# A nanobody at the surface of a PTS IIA subunit

The starting design was a 118-residue nanobody set against the helices and loops of its target, the PTS sugar transporter subunit IIA from Enterococcaceae.

Target: MRYILIATHSTFASGINESLKLLIGERPEISVIDAYVDESDFTLKMDEFFSEFNSDDEYVVFTDLFGGSVNQKIFSYKNRYEFHLITGFNLPVILEIILYGNQLSISVVEDIIEKCRKELSLVNIESDDTDEENFI

Starting nanobody: EVQLVESGGGVVQPGGSLRLSCAASGFTLSDYFTAWYRQAAGIERELIASIKADGSTHYVDSVKGRFTISRDNSENTMYLQMNSLRAEDTGLYYCARLQIFGLVKLYWGQGTLVTVSS

The two are predicted to dock like this:
């Protein structure tokens, strides 16, 4: 089984999960943490996510900012649990990790990330006209 | 190009059964996340059942135990077996394929109508 945690500053994680529900339906294996939306300690939600940890299952955690407080706190869990920690995500990388049918080795995750970086691109408003002219 | 064609809809009494088919062309079904969506009158389409490339399935609570999604890779066809049909199952049924790379979007069929009435 593959379990997904999306953890962000404020409600970005919940907003992404609403987009995921639209595209692939509501999924119980997806958890979200909207950090700092109230005075609660968000590490309690991290503890809950890992509370039934099983080494036969796969765990992937997405964070919004590299080196931010959310990312650093989750990184401290890597000495106790085996999981992939991915930061600076886009919608394609989350979708691909959720739907990928085989086991996630480190090399597979790196390949997925490389493909998904290409989905962050400048859309050329002139692409239809410019592309045809550029091919001549 | 990518095409999805639904069939098997019809009129059925409550408690009856139907089997929907989704014939795919232009791609291999078993390579993608594919799903059945349902649209009742005046309501947005809702995902009701899905199958991942690895064959794992997912159902919304309202159809669990009554509906079964499956596929036949040799026929490149996805199925929805619908049992114990209820009036609230009435609607247009669409099959869909999710594309992740080269812009995220859903490819849809034209839909097949299911009417559950006495």
């Amino acid at each position: 089984m593959r379990y997904i945690l999306i953890a962000t500053h404020s409600t970005f994680a919940s907003g992404i999960n609403e987009s995921l529900k639209l595209l692939i339906g509501e999924r119980p294996e997806i958890s979200v943490i909207d950090a700092y939306v109230d005075e609660s300690d968000f590490t309690l939600k991290m503890d809950e996510f890992f509370s039934e940890f099983n080494s036969d299952d796969e765990y992937v955690v997405f964070t919004d900012l590299f080196g931010g407080s959310v990312n650093q706190k989750i990184f401290s869990y890597k000495n106790r649990y085996e999981f992939h920690l991915i930061t600076g995500f886009n919608l394609p990388v989350i979708l691909e990790i959720i739907l990928y049918g085989n086991q996630l080795s480190i090399s597979v995750v790196e390949d997925i990330i490389e493909k998904c970086r290409k989905e962050l691109s400048l859309v050329n408003i002139e692409s239809d006209d410019t592309d045809e002219e550029n091919f001549i | 190009e990518v095409q999805l064609v639904e069939s098997g809809g019809g009129v059925v009494q409550p408690g009856g059964s139907l089997r929907l088919s989704c014939a795919a062309s232009g791609f291999t079904l078993s390579d993608y996340f594919t799903a059945w969506y349902r649209q009742a009158a005046g309501i947005e389409r809702e995902l009701i059942a899905s199958i991942k490339a690895d064959g794992s399935t997912h159902y919304v609570d309202s159809v669990k135990g009554r509906f079964t999604i499956s596929r036949d890779n040799s026929e490149n066809t996805m199925y929805l077996q619908m049992n114990s049909l209820r009036a609230e199952d009435t609607g247009l049924y669409y099959c869909a394929r999710l594309q992740i790379f080269g812009l995220v979007k859903l490819y849809w069929g034209q839909g097949t109508l299911v009417t559950v009435s006495s």

Every structure and effect on binding here was computed by a predictive model, not measured. Numbering is sequential along each chain, with no antibody scheme.

The nanobody's Phe33, in CDR1, rested on target Ile24 and Leu99, while CDR2 reached the target loop around Arg27. In CDR3, Ile100 and Val104 covered target Pro92 and Leu95, and the Gly102 backbone hydrogen-bonded to target Glu119. Each mutant of the nanobody was built on, and compared with, the current lead, meaning the best design so far.

## CDR3 and the CDR2 edge

The first mutant was L98Y+F101L. Leu98 grazed target Ile24, Leu95 and Leu99, and Phe101 lay against target Glu96, Lys115 and Cys116. The pair ranked worse and gave no reliable binding pose. Crowding at 98 or loss of the ring at 101 could have been responsible.

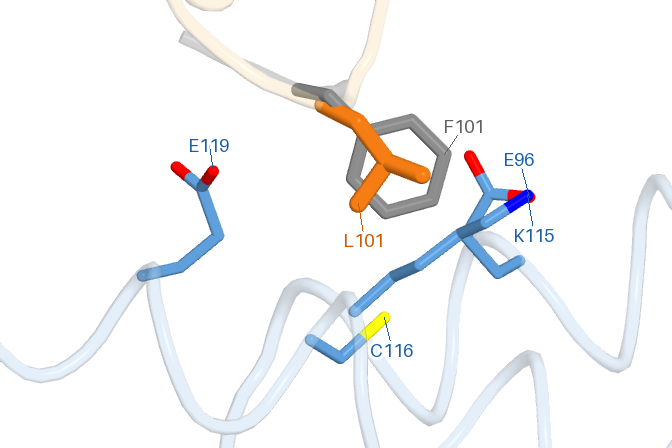
F101L beside target Glu96, Lys115, Cys116 and Glu119, with the old side chain gray, the new one orange and target residues blue. Here and below, any dashes link polar atoms that lie close in one sampled model; the description keeps to bonds found in a majority of the models.

In L29I+H58Y, Leu29 had no lasting contact, while His58 touched target Arg27 and hydrogen-bonded to the backbone of target Glu26. The calculation disfavored this mutant. It could not be placed confidently, leaving no contacts to explain why.

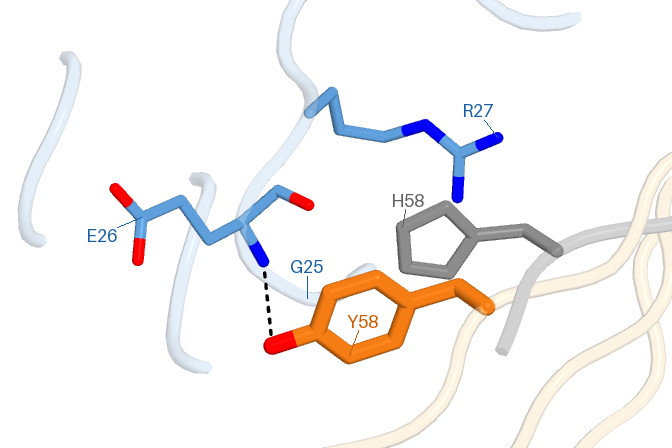
H58Y near target Gly25, Glu26 and Arg27.

L103Y+K105R replaced a leucine that skimmed target Glu119 and a lysine with no regular partner. It was predicted to bind more tightly and became the current lead. Tyr103 hydrogen-bonded to target Ser121 and, through its backbone, to target Glu119, while Arg105 settled against target Asn134 and Phe135. Elsewhere, the nanobody's Tyr37 gained a hydrogen bond to the target's Leu22 backbone and its Tyr107 met target Asn134, though its Asp54 left target Gly101. Tyrosine's hydroxyl and arginine's broad guanidinium group may both have helped, but their effects were not separated.

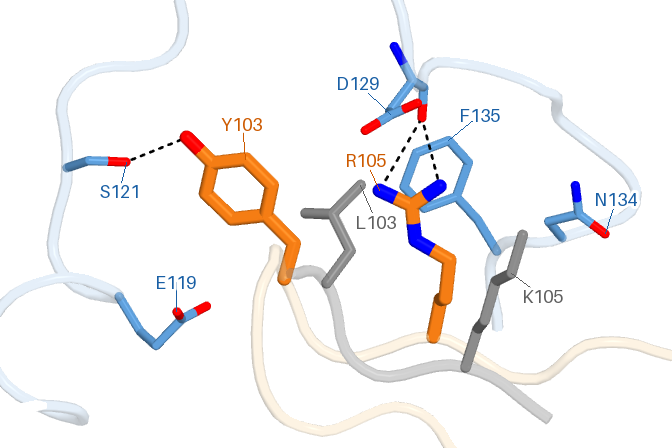
L103Y+K105R with target Glu119, Ser121, Asn134 and Phe135.

## The CDR3 tip

F101P removed the ring that now lay across target Glu96, Lys115, Cys116 and Glu119. It was predicted to destabilize the complex greatly, and no dependable pose emerged. Proline probably both gave up packing surface and constrained the loop's backbone.

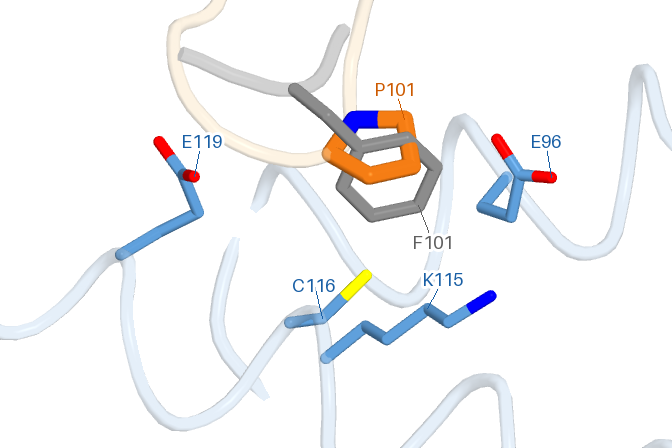
F101P beside target Glu96, Lys115, Cys116 and Glu119.

G102R added a long side chain where glycine's backbone bonded to target Glu119. The ranking was essentially unchanged, so glycine stayed. Arginine kept the backbone bond but added no salt bridge, suggesting that the main chain did the work here.

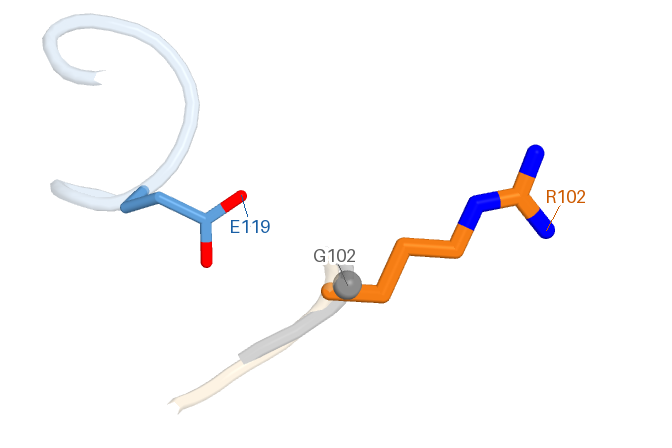
G102R next to target Glu119.

## Around the central contacts

H58Y+Y103H altered His58, then resting on target Arg27, and Tyr103, bonded to target Glu119 and Ser121. It was predicted to bind more weakly. Tyr58 lay on target Gly25 and Glu26, bonding to the latter's backbone. His103 kept its backbone bond and traded target Ser121 for another hydrogen bond to Glu119. The nanobody's Tyr37, Leu47 and Phe101 also lost contacts, so the new bonds may have come at the expense of the wider fit.

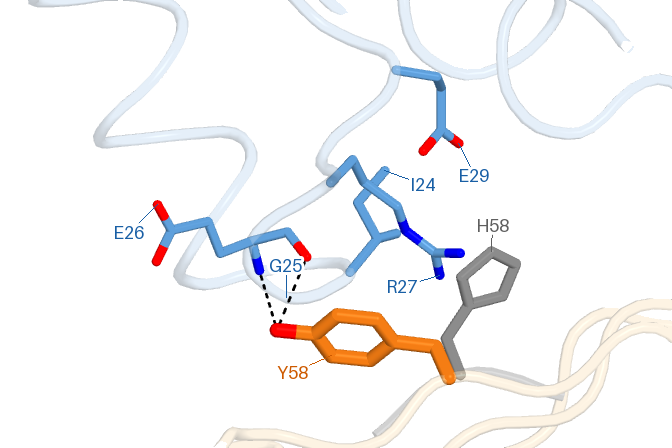
H58Y among target Ile24, Gly25, Glu26 and Arg27.

L98W+R105H changed the leucine lightly touching target Ile24, Leu95 and Leu99, and the arginine on target Asn134 and Phe135. It ranked far worse, with no trustworthy pose. Tryptophan may have been too bulky, since a light contact need not mean spare room, but losing arginine's reach could also have mattered.

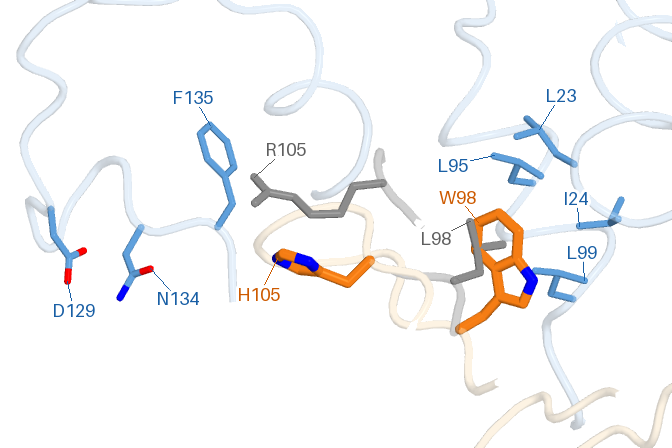
L98W+R105H with target Ile24, Leu95, Leu99, Asn134 and Phe135.

F33L+F101L put leucines in place of Phe33, on target Ile24 and Leu99, and Phe101, on the target patch around Cys116. The calculation strongly disfavored it and found no convincing placement. Leucine is hydrophobic too, but perhaps could not replace a broad, flat ring at one or both sites.

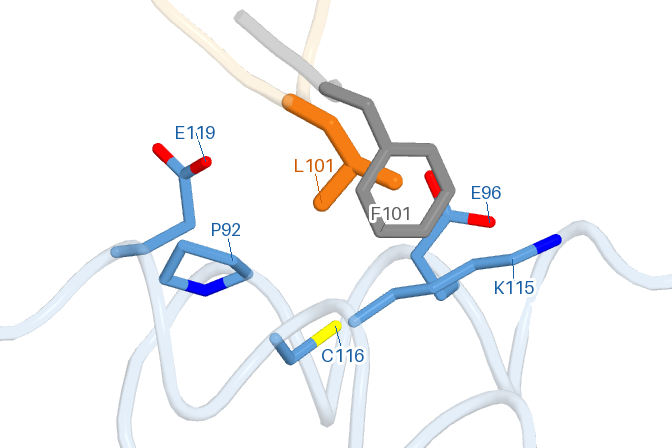
F101L near target Pro92, Glu96, Lys115, Cys116 and Glu119.

## The target's tail and hydrophobic helix

Y107R replaced a tyrosine that leaned on Asn134 in the target's C-terminal tail. It was predicted to stabilize the complex and was carried forward. Arg107 met target Phe135, as did the nanobody's Trp108. Backbone hydrogen bonds also joined Leu106 and Trp108 to target Ile136 and Asn134, respectively. A positive charge may suit this acidic tail, although no salt bridge appeared.

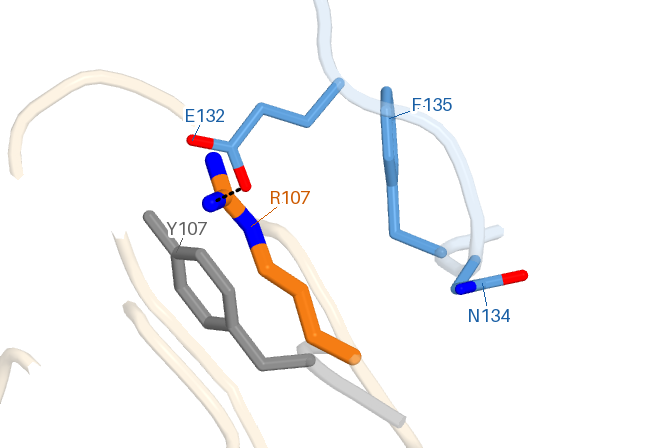
Y107R beside target Glu132, Asn134 and Phe135.

In A53K+V104I, Ala53 had no persistent contact, and Val104 sat on target Pro92 and Leu95. This mutant ranked better and became the current lead. Ile104 kept those partners and also reached target Leu91, while Lys53 remained unengaged. Fuller hydrophobic packing is a plausible reason, though lysine's charge might have contributed on this acidic target. The new backbone bonds to the tail disappeared, along with Arg107's contact, so they were apparently dispensable.

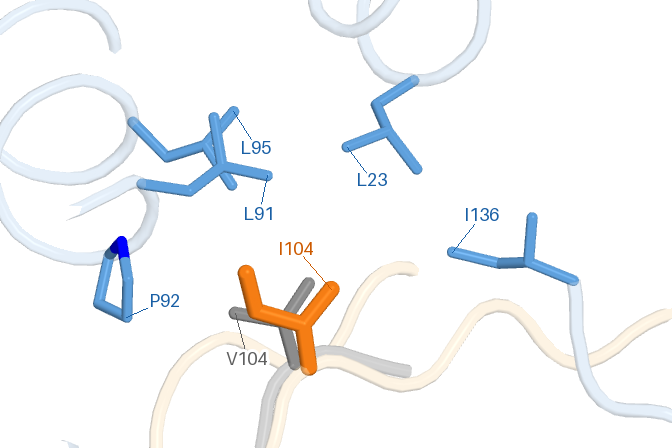
V104I with target Leu23, Leu91, Pro92 and Leu95.

## CDR2 and the aromatic contacts

H58Y+F101Y placed tyrosines at His58, which contacted target Glu26 and Arg27, and Phe101, which covered target Glu96, Lys115, Cys116 and Glu119. Binding was predicted to be much weaker. Yet both tyrosines kept the old partners, Tyr58 added target Gly25, and Tyr101 hydrogen-bonded to target Glu96. The nanobody's Tyr103 lost its bond to target Ser121, hinting at a shifted loop, but the contacts hardly explain so large a drop.

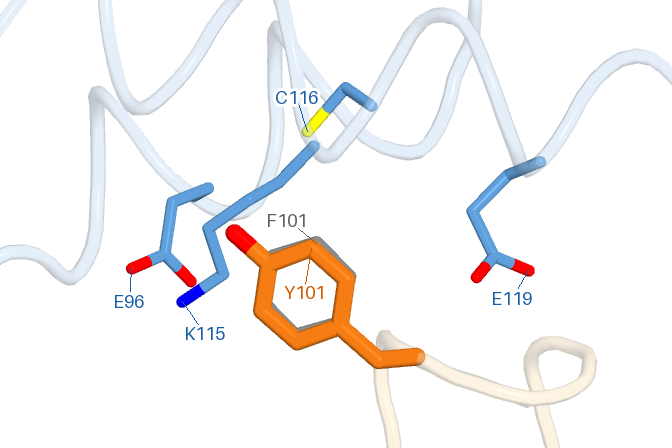
F101Y against target Glu96, Lys115, Cys116 and Glu119.

S56T modified a CDR2 serine that made no consistent contact. It ranked about level with the current lead and was not kept. Threonine found no partner either, which probably explains the indifference.

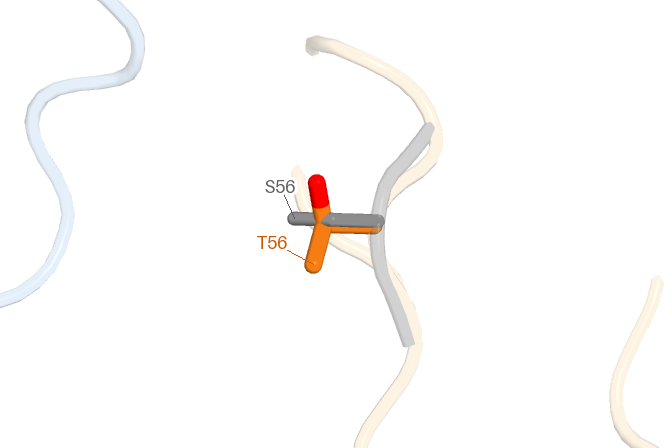
S56T, with no target residue close enough to draw.

F33V+Y103L exchanged the ring on target Ile24 and Leu99 and the tyrosine bonded to target Glu119 and Ser121. It was heavily disfavored, and its pose was uncertain. Valine may have covered too little surface, and leucine lacks a hydrogen-bonding side chain, so either could have contributed.

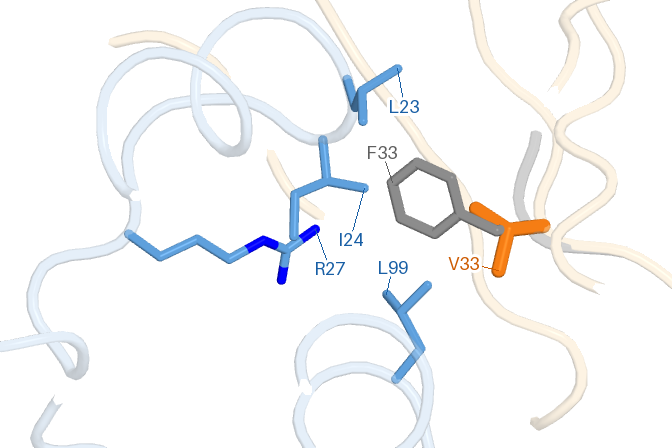
F33V near target Leu23, Ile24, Arg27 and Leu99.

F101Y+R105N changed the ring on the target's Cys116 patch and an arginine that by now only brushed target Phe135. It ranked far worse. Tyr101 kept its packing and bonded to target Glu96, while Asn105 had no stable partner. The nanobody's Tyr103 lost its bonds to target Glu119 and Ser121, and its Ile104 left target Leu91. Accommodating the new hydroxyl may have displaced CDR3, though R105N could share the blame.

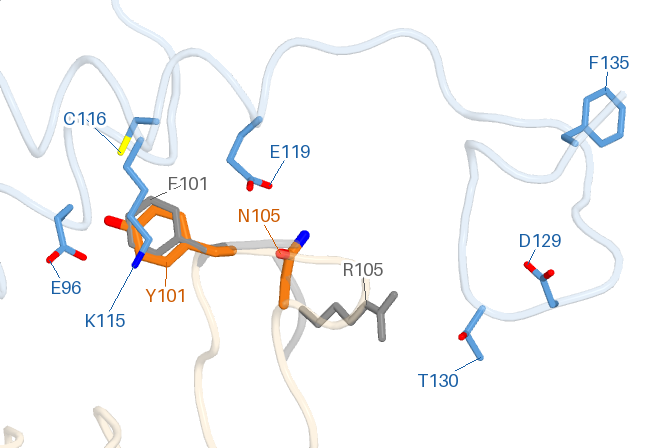
F101Y+R105N with target Glu96, Lys115, Cys116, Glu119 and Phe135.

F101H changed only the ring spanning target Glu96, Lys115, Cys116 and Glu119. It was predicted to destabilize the complex severely. His101 hydrogen-bonded to target Glu96 and still touched Lys115, but no longer Cys116 or Glu119. The nanobody's Tyr103 again lost its hydrogen bonds, although its Lys52 gained one to the backbone of target Ile98. A smaller, polar ring apparently supported the loop less well.

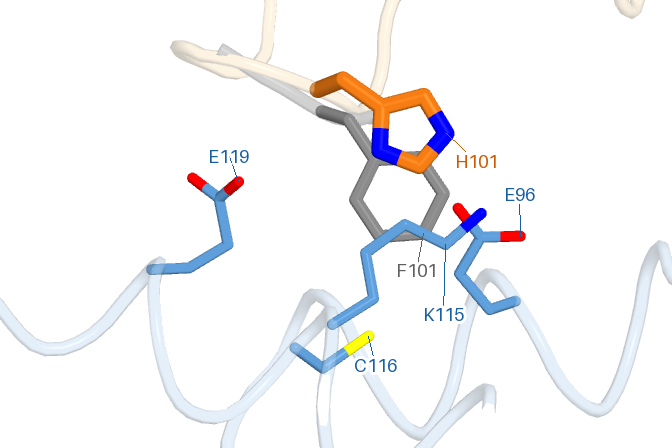
F101H beside target Glu96, Lys115, Cys116 and Glu119.

## The whole interface

The best design carried A53K+L103Y+V104I+K105R+Y107R. It ranked far better than the start, and its interface was predicted with moderate confidence.

Final nanobody: EVQLVESGGGVVQPGGSLRLSCAASGFTLSDYFTAWYRQAAGIERELIASIKKDGSTHYVDSVKGRFTISRDNSENTMYLQMNSLRAEDTGLYYCARLQIFGYIRLRWGQGTLVTVSS

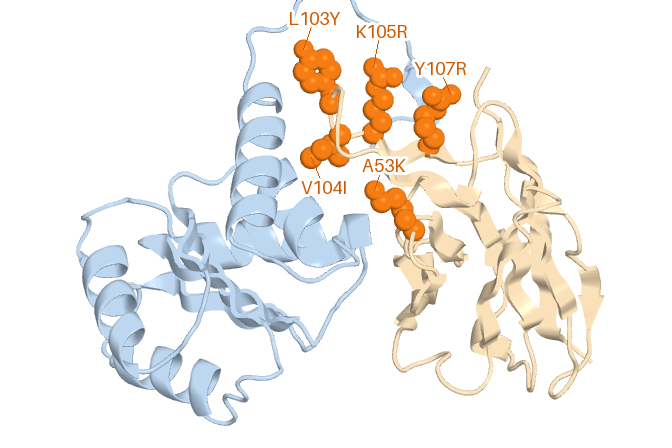
The final complex, with the target pale blue, the nanobody pale orange and side chains that differ from the start as orange spheres.

The predictions favor a binder that covers the target's hydrophobic surface, with Phe33 on target Ile24 and Leu99, and isoleucines at 100 and 104 around target Pro92 and Leu95. They favor phenylalanine at 101, alongside backbone bonds from 102 and 103 to target Glu119 and a tyrosine at 103 that reaches target Ser121. Near the acidic tail, arginine is favored at 107 and possibly at 105, though neither held a firm contact in the final model.

They argue most clearly against replacing the binder's Phe101, since every mutant that did so ranked lower. Smaller residues at 33, aromatics at 98 and tyrosine at 58 also look best avoided, although these were only tried in pairs. On this surface, a new hydrogen bond was no predicted gain when neighboring contacts were lost with it.